The starting design was a 64-residue minibinder modelled against a bacterial 7-methyl-GTP pyrophosphatase. All structures and binding effects here were computed, not measured, and may be mistaken.

Target sequence: MPQKQLILASTSKYRQELLSRLAYSYSAQAPLVDEEKEKDPSLAPQALAEKLADLKAASLKAADKVVIGGDQLVSFEGRIIGKAHTPERAIEQLMSMQGKTHDLITAICVYDGDKKIAYTDITRMHMKKMTRAQIERYVQLDNPIDCAGSYKIEKHGIMLFDKIESQDFTAIQGLPLIELGKILENANL

Starting design: NLYYLMSKSKDFPPEDVPELYELLEKLLEKYKNGEPFTKLEQMGFDYFRKFFKENHGFDIRDYQ

Modelled complex:
């Protein structure tokens, strides 16, 4: 069986750094997907993340390639929590979630030629009960306006949590490397 | 106009644009009046400056 090229269908620097931990040679390419046009408001958050991961990987699939696509969403009380874009909106997002639990949904889809392998990690995020002043201080520290859910776990965001229920902490960062590693071990690389 | 440029952006869900534009308007009014920003207001203004500079090539401080 001919050896295939490994492609990461993502421009995310976080996902590139994560994939590099698995010691495969790979190239990163932008997926050929307009994510905003592909959003379907009738889909539950998990189904949407899985659809987008599939579309990204499928957009670059080829017989001589193994292609990884991924998508990550924050689900809170059945709603998708997007990027805040401004500090004021980041504060309001965190105020809505403080003292409560939300899910971080990390979906991957791998095309080994035409063979599709999919996996979804769900991490339960238990936020501390916090005052507005405490949340304002956090937002000033991390400026988390480009992160869904308005926190950067790798910076000071860990201070926001009472408990994190995770099977794979790398999924929090953007790729579930434990399961991805298993998938890639079985691929023609 | 700034609203239109924001509404065309792939960065923003269409439903968010009215609120984001309202925030921008408030910050621009403070800027034009010479009113000082709080730290959070300055961070938000810097976001909009970067957005318009990178995507449309101008500084919103100069927008008429």
């Amino acid at each position: 069986m001919p050896q295939k090229q490994l492609i990461l269908a993502s421009t995310s620097k976080y996902r590139q750094e994560l994939l590099s931990r698995l010691a495969y040679s790979y190239s990163a390419q932008a997926p050929l997907v307009d994510e905003e046009k592909e959003k379907d408001p009738s889909l539950a958050p998990q189904a949407l993340a899985e659809k987008l991961a599939d579309l990204k990987a499928a957009s670059l699939k080829a017989a001589d390639k193994v292609v990884i696509g991924g998508d990550q969403l924050v689900s809170f009380e059945g709603r998708i929590i997007g990027k805040a874009h401004t500090p004021e909106r980041a504060i309001e997002q965190l105020m809505s979630m403080q003292g409560k639990t939300h899910d971080l949904i990390t979906a991957i889809c791998v095309y080994d030629g035409d063979k599709k392998i999919a996996y979804t990690d769900i991490t339960r995020m238990h936020m501390k009960k916090m005052t507005r002043a405490q949340i304002e201080r956090y937002v000033q520290l991390d400026n988390p306006i480009d992160c869904a859910g308005s926190y950067k776990i790798e910076k000071h965001g860990i201070m926001l949590f009472d408990k994190i229920e995770s099977q794979d902490f790398t999924a929090i960062q953007g790729l579930p490397l434990i399961e991805l590693g298993k998938i890639l071990e079985n691929a023609n690389l | 106009n700034l609203y239109y440029l924001m509404s065309k952006s792939k960065d923003f869900p269409p439903e968010d644009v009215p609120e984001l534009y309202e925030l921008l308007e408030k910050l621009l009014e403070k800027y034009k009046n010479g009113e000082p920003f709080t730290k959070l207001e300055q961070m938000g203004f810097d976001y909009f400056r970067k957005f318009f500079k990178e995507n449309h090539g101008f500084d919103i401080r100069d927008y008429q």

The binder sat across the target loop carrying H85 and T86 and the helices beside it. From a binder loop, K10 paired with target D34, while D11 and F12 met target H85. On the binder's second helix, D16 and E19 formed salt bridges with target R89, against which L20 and L23 also rested. The third helix set K39, L40, M43, Y47 and F48 along a surface that included target T86, P87, I91, Q140 and I145.

## Trial 1: P13E, G44Y and Y47Q

Following P13E, G44Y and Y47Q, the target was predicted to be bound less well than by the starting design. Binder P13 and G44 had only grazed the target, whereas Y47 had hydrogen-bonded to target H85 and lain against it and I145. The variant could not be placed reliably, and no single mutation could be blamed.

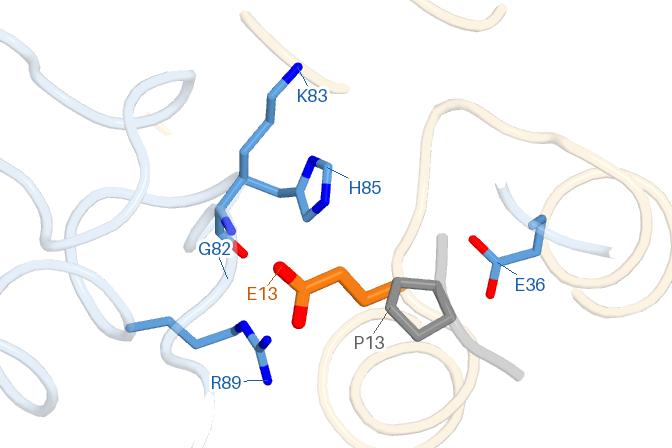
P13E overlaid on the earlier pose near target E36, H85 and R89, with the old side chain gray, the new one orange and target residues blue. Throughout, dashed lines are the polar contacts of just the one model drawn; the discussion ignores those that don't recur across predictions.

## Trial 2: F12I

With F12I in place, the binder was expected to hold the target about as well as before, and the mutation was not kept. The loop phenylalanine had rested on target H85, which isoleucine scarcely reached. Binder D11 lost its backbone hydrogen bond to that histidine, while binder Y47 gained contact with target T86, perhaps in compensation.

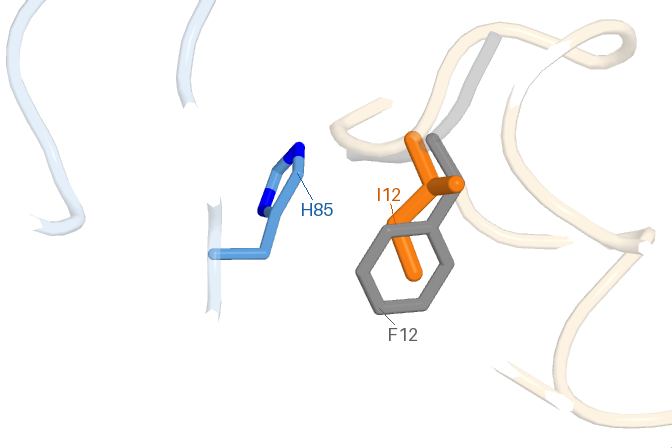
F12I beside target H85.

## Trial 3: L40F

The predicted outcome of L40F for engagement of the target was a loss. Leucine on the third helix had nestled among target I91, E136 and Q140, and phenylalanine gave no dependable pose. A rigid ring may have been too large for that space.

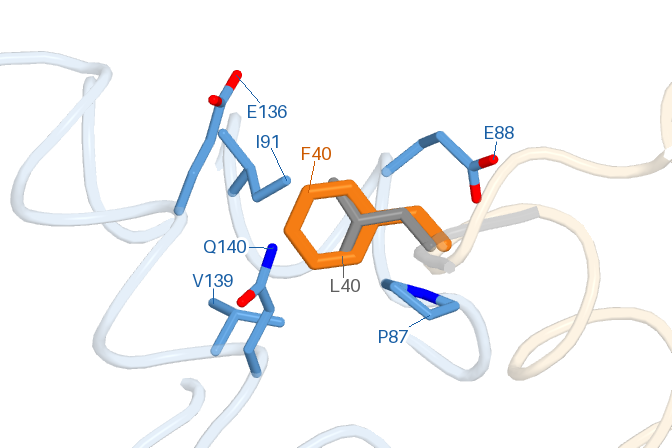
L40F among target I91, E136 and Q140.

## Trial 4: D11I, E19D and K39H

Following D11I, E19D and K39H, modelled binding was weaker than for the starting design. The mutations replaced the binder's backbone hydrogen-bond partner for target H85, a salt-bridge partner for target R89 and a lysine lying against target Q140. No clear pose emerged. The shorter aspartate might have reached the arginine poorly, but its effect was not isolated.

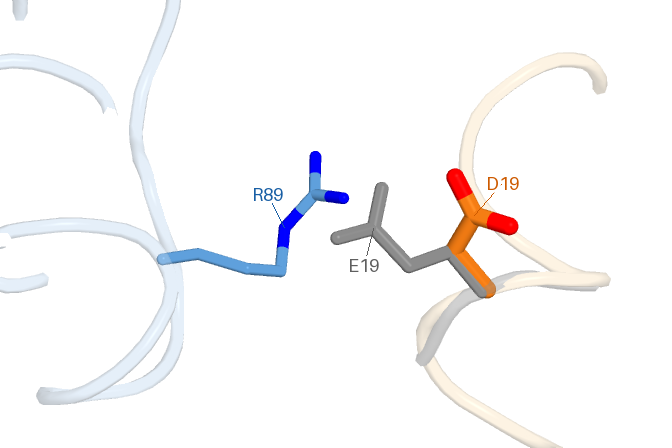
E19D beside target R89.

## Trial 5: L20E

With L20E in place, the binder was predicted to bind far worse. Leucine on the second helix had covered target H85 and R89, and the variant found no settled position. Although an arginine was nearby, burying a carboxylate here probably cost more than charge pairing could repay.

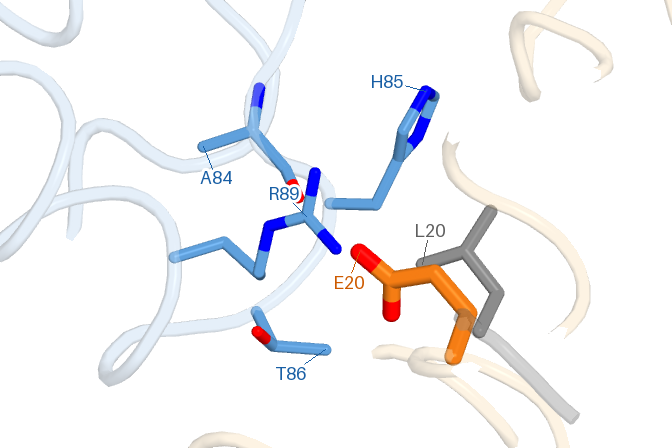
L20E near target H85, T86 and R89.

## Trial 6: L23E

The computed outcome of L23E was a large improvement in binding, and this variant became the best design so far. Leucine had leaned on target T86 and R89. Glutamate stayed against T86 and added a hydrogen bond to it, and binder Y47 also settled against that threonine. The substitution that had failed a helical turn earlier probably worked here because the carboxylate found a well-placed donor.

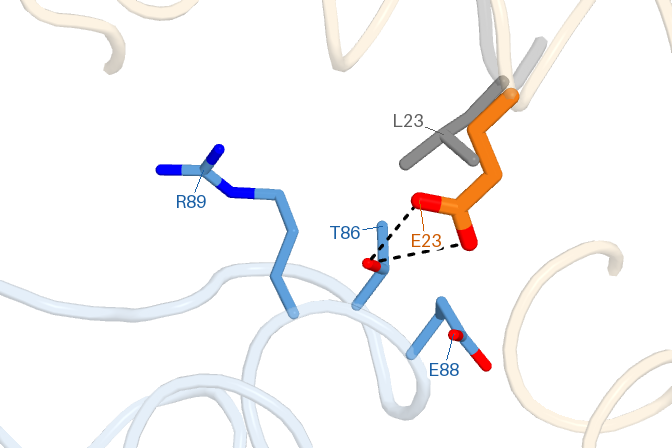
L23E near target T86, E88 and R89.

## Trial 7: F12Q

Following F12Q, the target was expected to be bound less well than by the best design so far, which now carried E23. Glutamine only brushed target H85, where the ring had made firm contact. Isoleucine had loosened the same contact without penalty, so the polarity of glutamine may have mattered more than the missing ring.

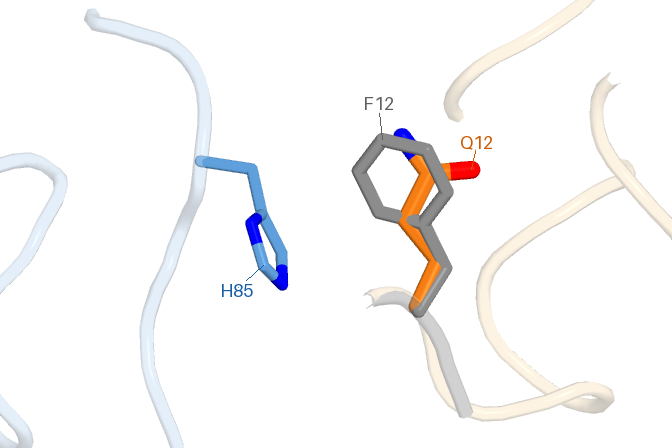
F12Q beside target H85.

## Trial 8: L40Y

With L40Y in place, predicted binding was far weaker. The leucine's fit against target I91, E136 and Q140 gave way to an uncertain pose. As with phenylalanine, the site appeared to lack room for an aromatic side chain.

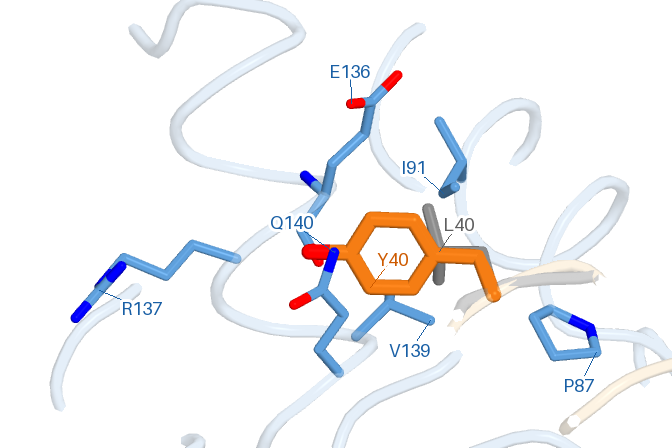
L40Y overlaid on the earlier pose, among target I91, E136 and Q140.

## Trial 9: L40V

The modelled outcome of L40V for engagement of the target was essentially no change, and leucine was retained. Valine kept contact with target I91 and Q140 and exchanged E136 for P87. A smaller branched hydrocarbon seemed sufficient for this patch.

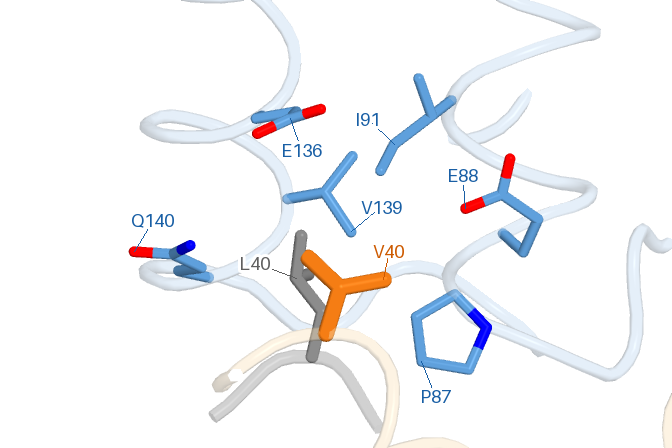
L40V among target P87, I91, E136 and Q140.

## Trial 10: D11Y

Following D11Y, predicted binding fell far below that of the best design so far. The loop aspartate had made a backbone hydrogen bond with target H85, which tyrosine hardly touched, and binder Y47 came away from target T86. F12I had shed that bond harmlessly, so the lost negative charge or added bulk may have contributed.

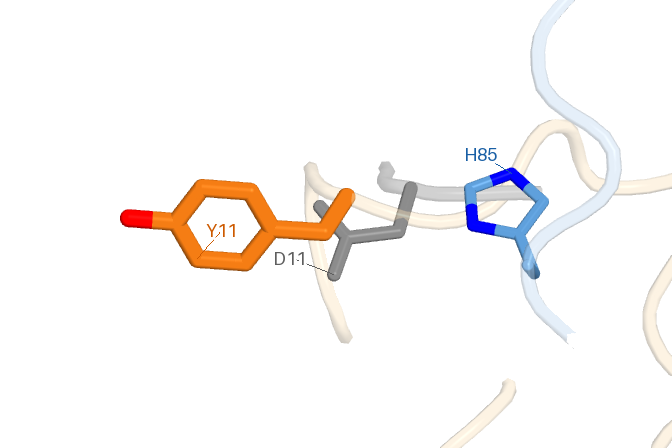
D11Y beside target H85.

## Trial 11: L40K

With L40K in place, the binder was expected to bind much more weakly, and it could not be positioned with confidence. Target E136 offered a possible partner for lysine, but the leucine had also lain against target I91. A charge was probably unwelcome on that nonpolar surface.

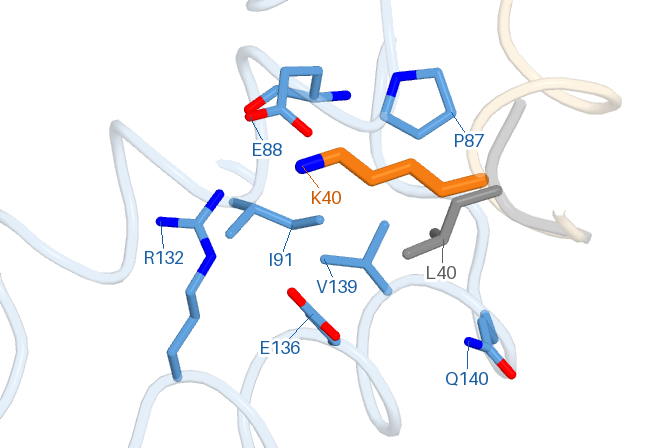
L40K overlaid on the earlier pose, near target I91, E136 and Q140.

## Trial 12: L20Y

The predicted outcome of L20Y was a large loss of binding. The binder shifted, and tyrosine lay against target H85, I145 and D146, hydrogen-bonding to the I145 backbone, where leucine had met H85 and R89. Binder D11 and F12 lost their hold on target H85, binder D16 moved its packing from target R89 to a salt-bridged K83, and binder E15 approached the like-charged target E36. The new contacts apparently did not repay the rearrangement.

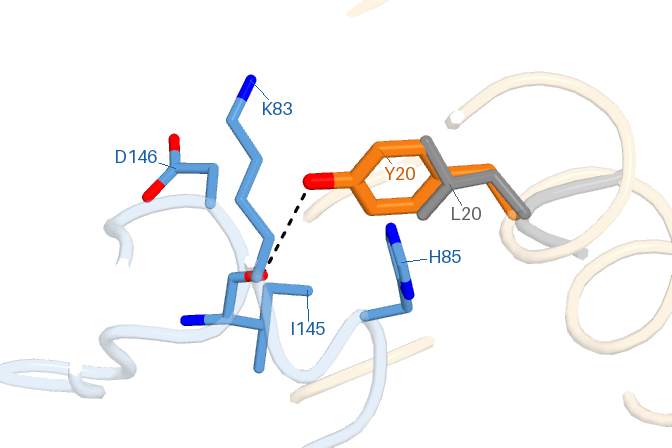
L20Y with the old binder overlaid on the new pose, near target K83, H85, I145 and D146.

## Trial 13: L40N

Following L40N, the target was predicted to be bound more weakly than by the best design so far. Asparagine touched target P87 and I91 but gave up E136 and Q140. Since the similarly sized valine had been tolerated, the polar amide was the likelier difficulty.

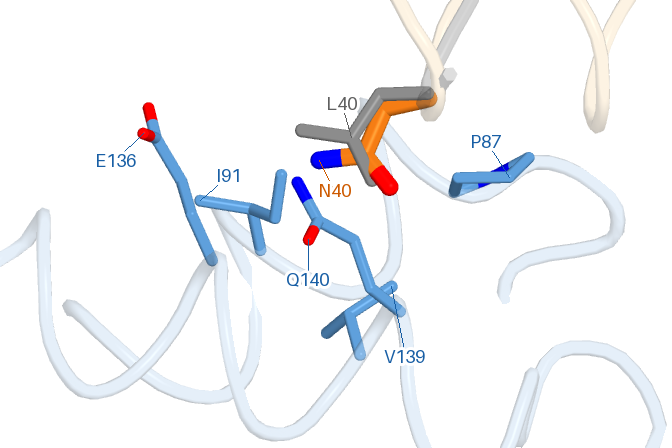
L40N among target P87, I91, E136 and Q140.

## Trial 14: Y47N

With Y47N in place, computed binding was far worse. The tyrosine on the third helix had spanned target H85, T86 and I145. Asparagine kept only I145 of these and added a hydrogen bond to target N143, which seemed a poor exchange for the broad face of the ring.

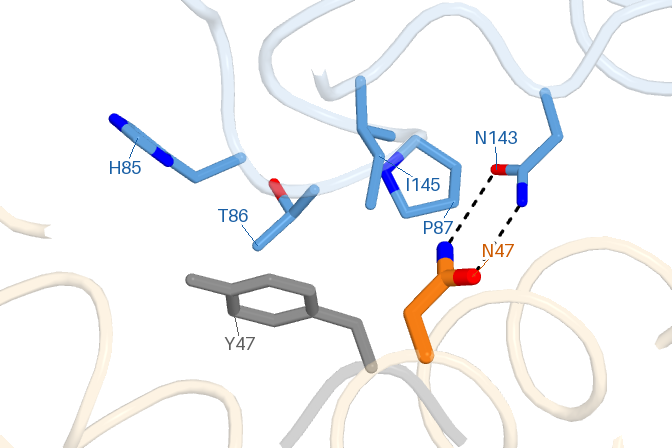
Y47N near target H85, T86, N143 and I145.

## Trial 15: F12I alongside E23

The predicted outcome of F12I, now made in the binder carrying E23, was an improvement, and it was carried forward. Once again isoleucine scarcely reached target H85, and binder D11 lost its backbone hydrogen bond there. These contacts did not explain the gain. The contrast with the earlier neutral result suggested that a mutation's value could depend on the surrounding sequence.

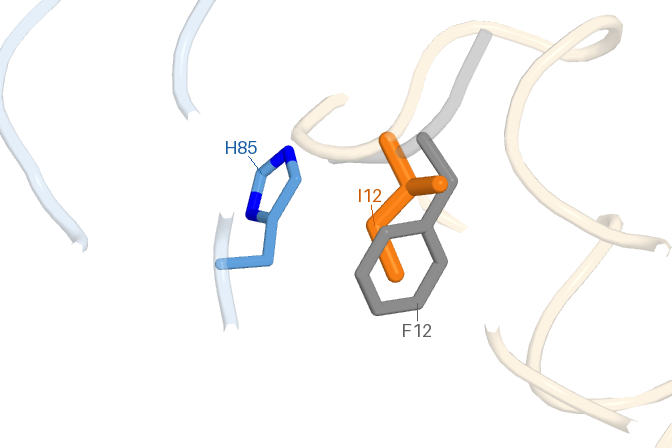
F12I next to target H85.

## Trial 16: P13A, D16Q and L40I

Following P13A, D16Q and L40I, the target was expected to be bound better than by the best design so far, and all were kept. Binder A13 made no lasting contact, where proline had grazed target E36 and H85. Binder Q16 traded the salt bridge with target R89 for hydrogen bonds to target H85 and the K83 backbone. Binder I40, like valine, met target P87, I91 and Q140.

Elsewhere, binder D11 regained its backbone hydrogen bond with target H85, and binder I12 and L20 closed onto target H85 and T86, respectively. Binder E23 was relieved of the nearby negative charge of target E88, although binder Y47 lost a hydrogen bond to target H85. The gain could not be assigned to any one mutation.

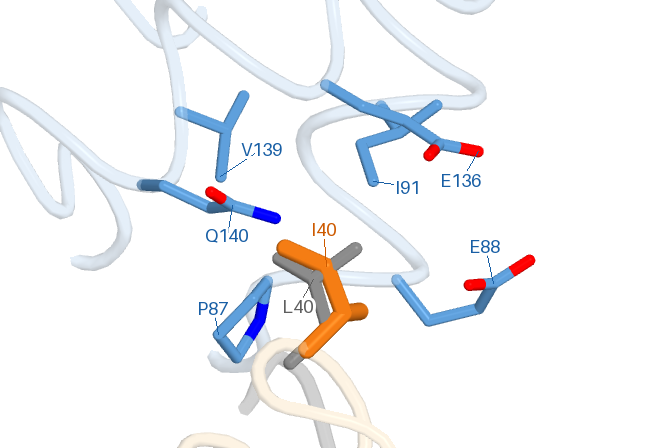
L40I among target P87, I91, E136 and Q140.

## Trial 17: F48M

With F48M in place, the binder was predicted to bind less well, and phenylalanine stayed. Its ring had rested against target T86, which methionine only skimmed. A flexible chain probably covered this spot less effectively than a flat ring.

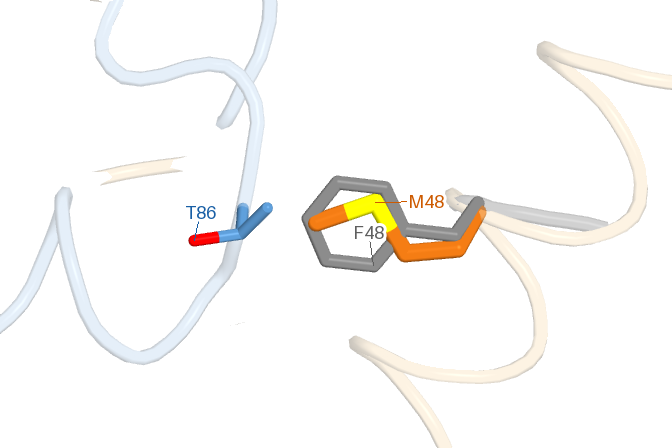
F48M beside target T86.

## Trial 18: K39M, M43R and Y47F

The modelled outcome of K39M, M43R and Y47F was a large loss of binding, and none was kept. Binder M39 still lay against target Q140. Binder R43 kept target P87 and N143 but replaced packing against Q140 with a hydrogen bond to its backbone. Binder F47 held target H85 and T86 but lost I145. Binder Q16 also lost its hydrogen bond to target H85, and binder L20 left target T86. The new charge or the missing hydroxyl may have been responsible, but the effects could not be separated.

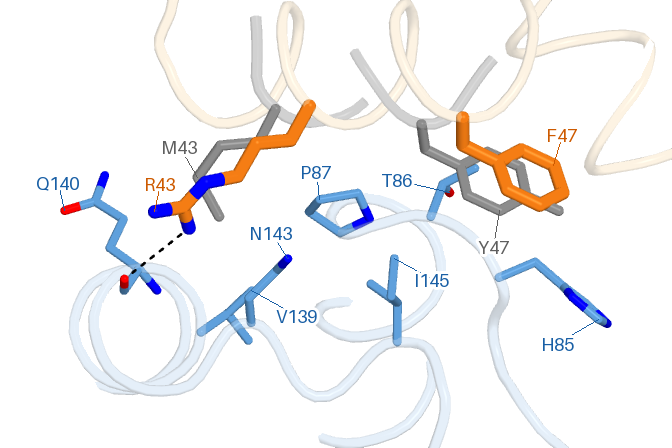
M43R and Y47F near target H85, T86, P87, Q140, N143 and I145.

## The final design and its interface

The best design overall came from trial 16 and carried F12I, P13A, D16Q, L23E and L40I. It was predicted to bind far better than the start, with a confidently modelled interface in which binder D11 also formed a salt bridge with target K83.

Final design: NLYYLMSKSKDIAPEQVPELYEELEKLLEKYKNGEPFTKIEQMGFDYFRKFFKENHGFDIRDYQ

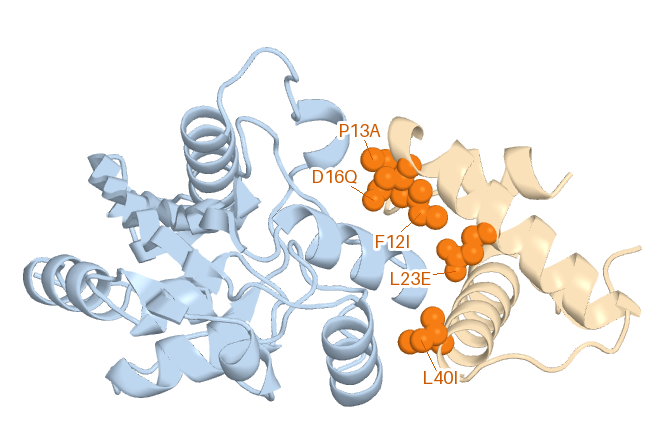
The final complex, with the target pale blue, the binder pale orange and side chains that differ from the start shown as orange spheres.

The predictions favored a binder that surrounded target H85 and T86 with well-placed polar groups and close packing. Glutamate at binder position 23, hydrogen-bonded to target T86, gave the clearest single gain. Binder D11, L20, Y47 and F48 were best retained, supplying an acidic loop residue, an aliphatic contact and broad aromatic surfaces. Isoleucine suited position 12 once E23 was present. Binder Q16, E19, K39 and M43 completed the interface, though none was tested alone.

Against target I91 and Q140, the predictions favored leucine, valine or isoleucine at binder position 40 and disfavored aromatic, charged or amide side chains. They also argued against glutamate or tyrosine at position 20, tyrosine at 11, glutamine at 12, and removal of the rings at 47 and 48. A new hydrogen bond tended to accompany better predicted binding only when the packing around it largely survived.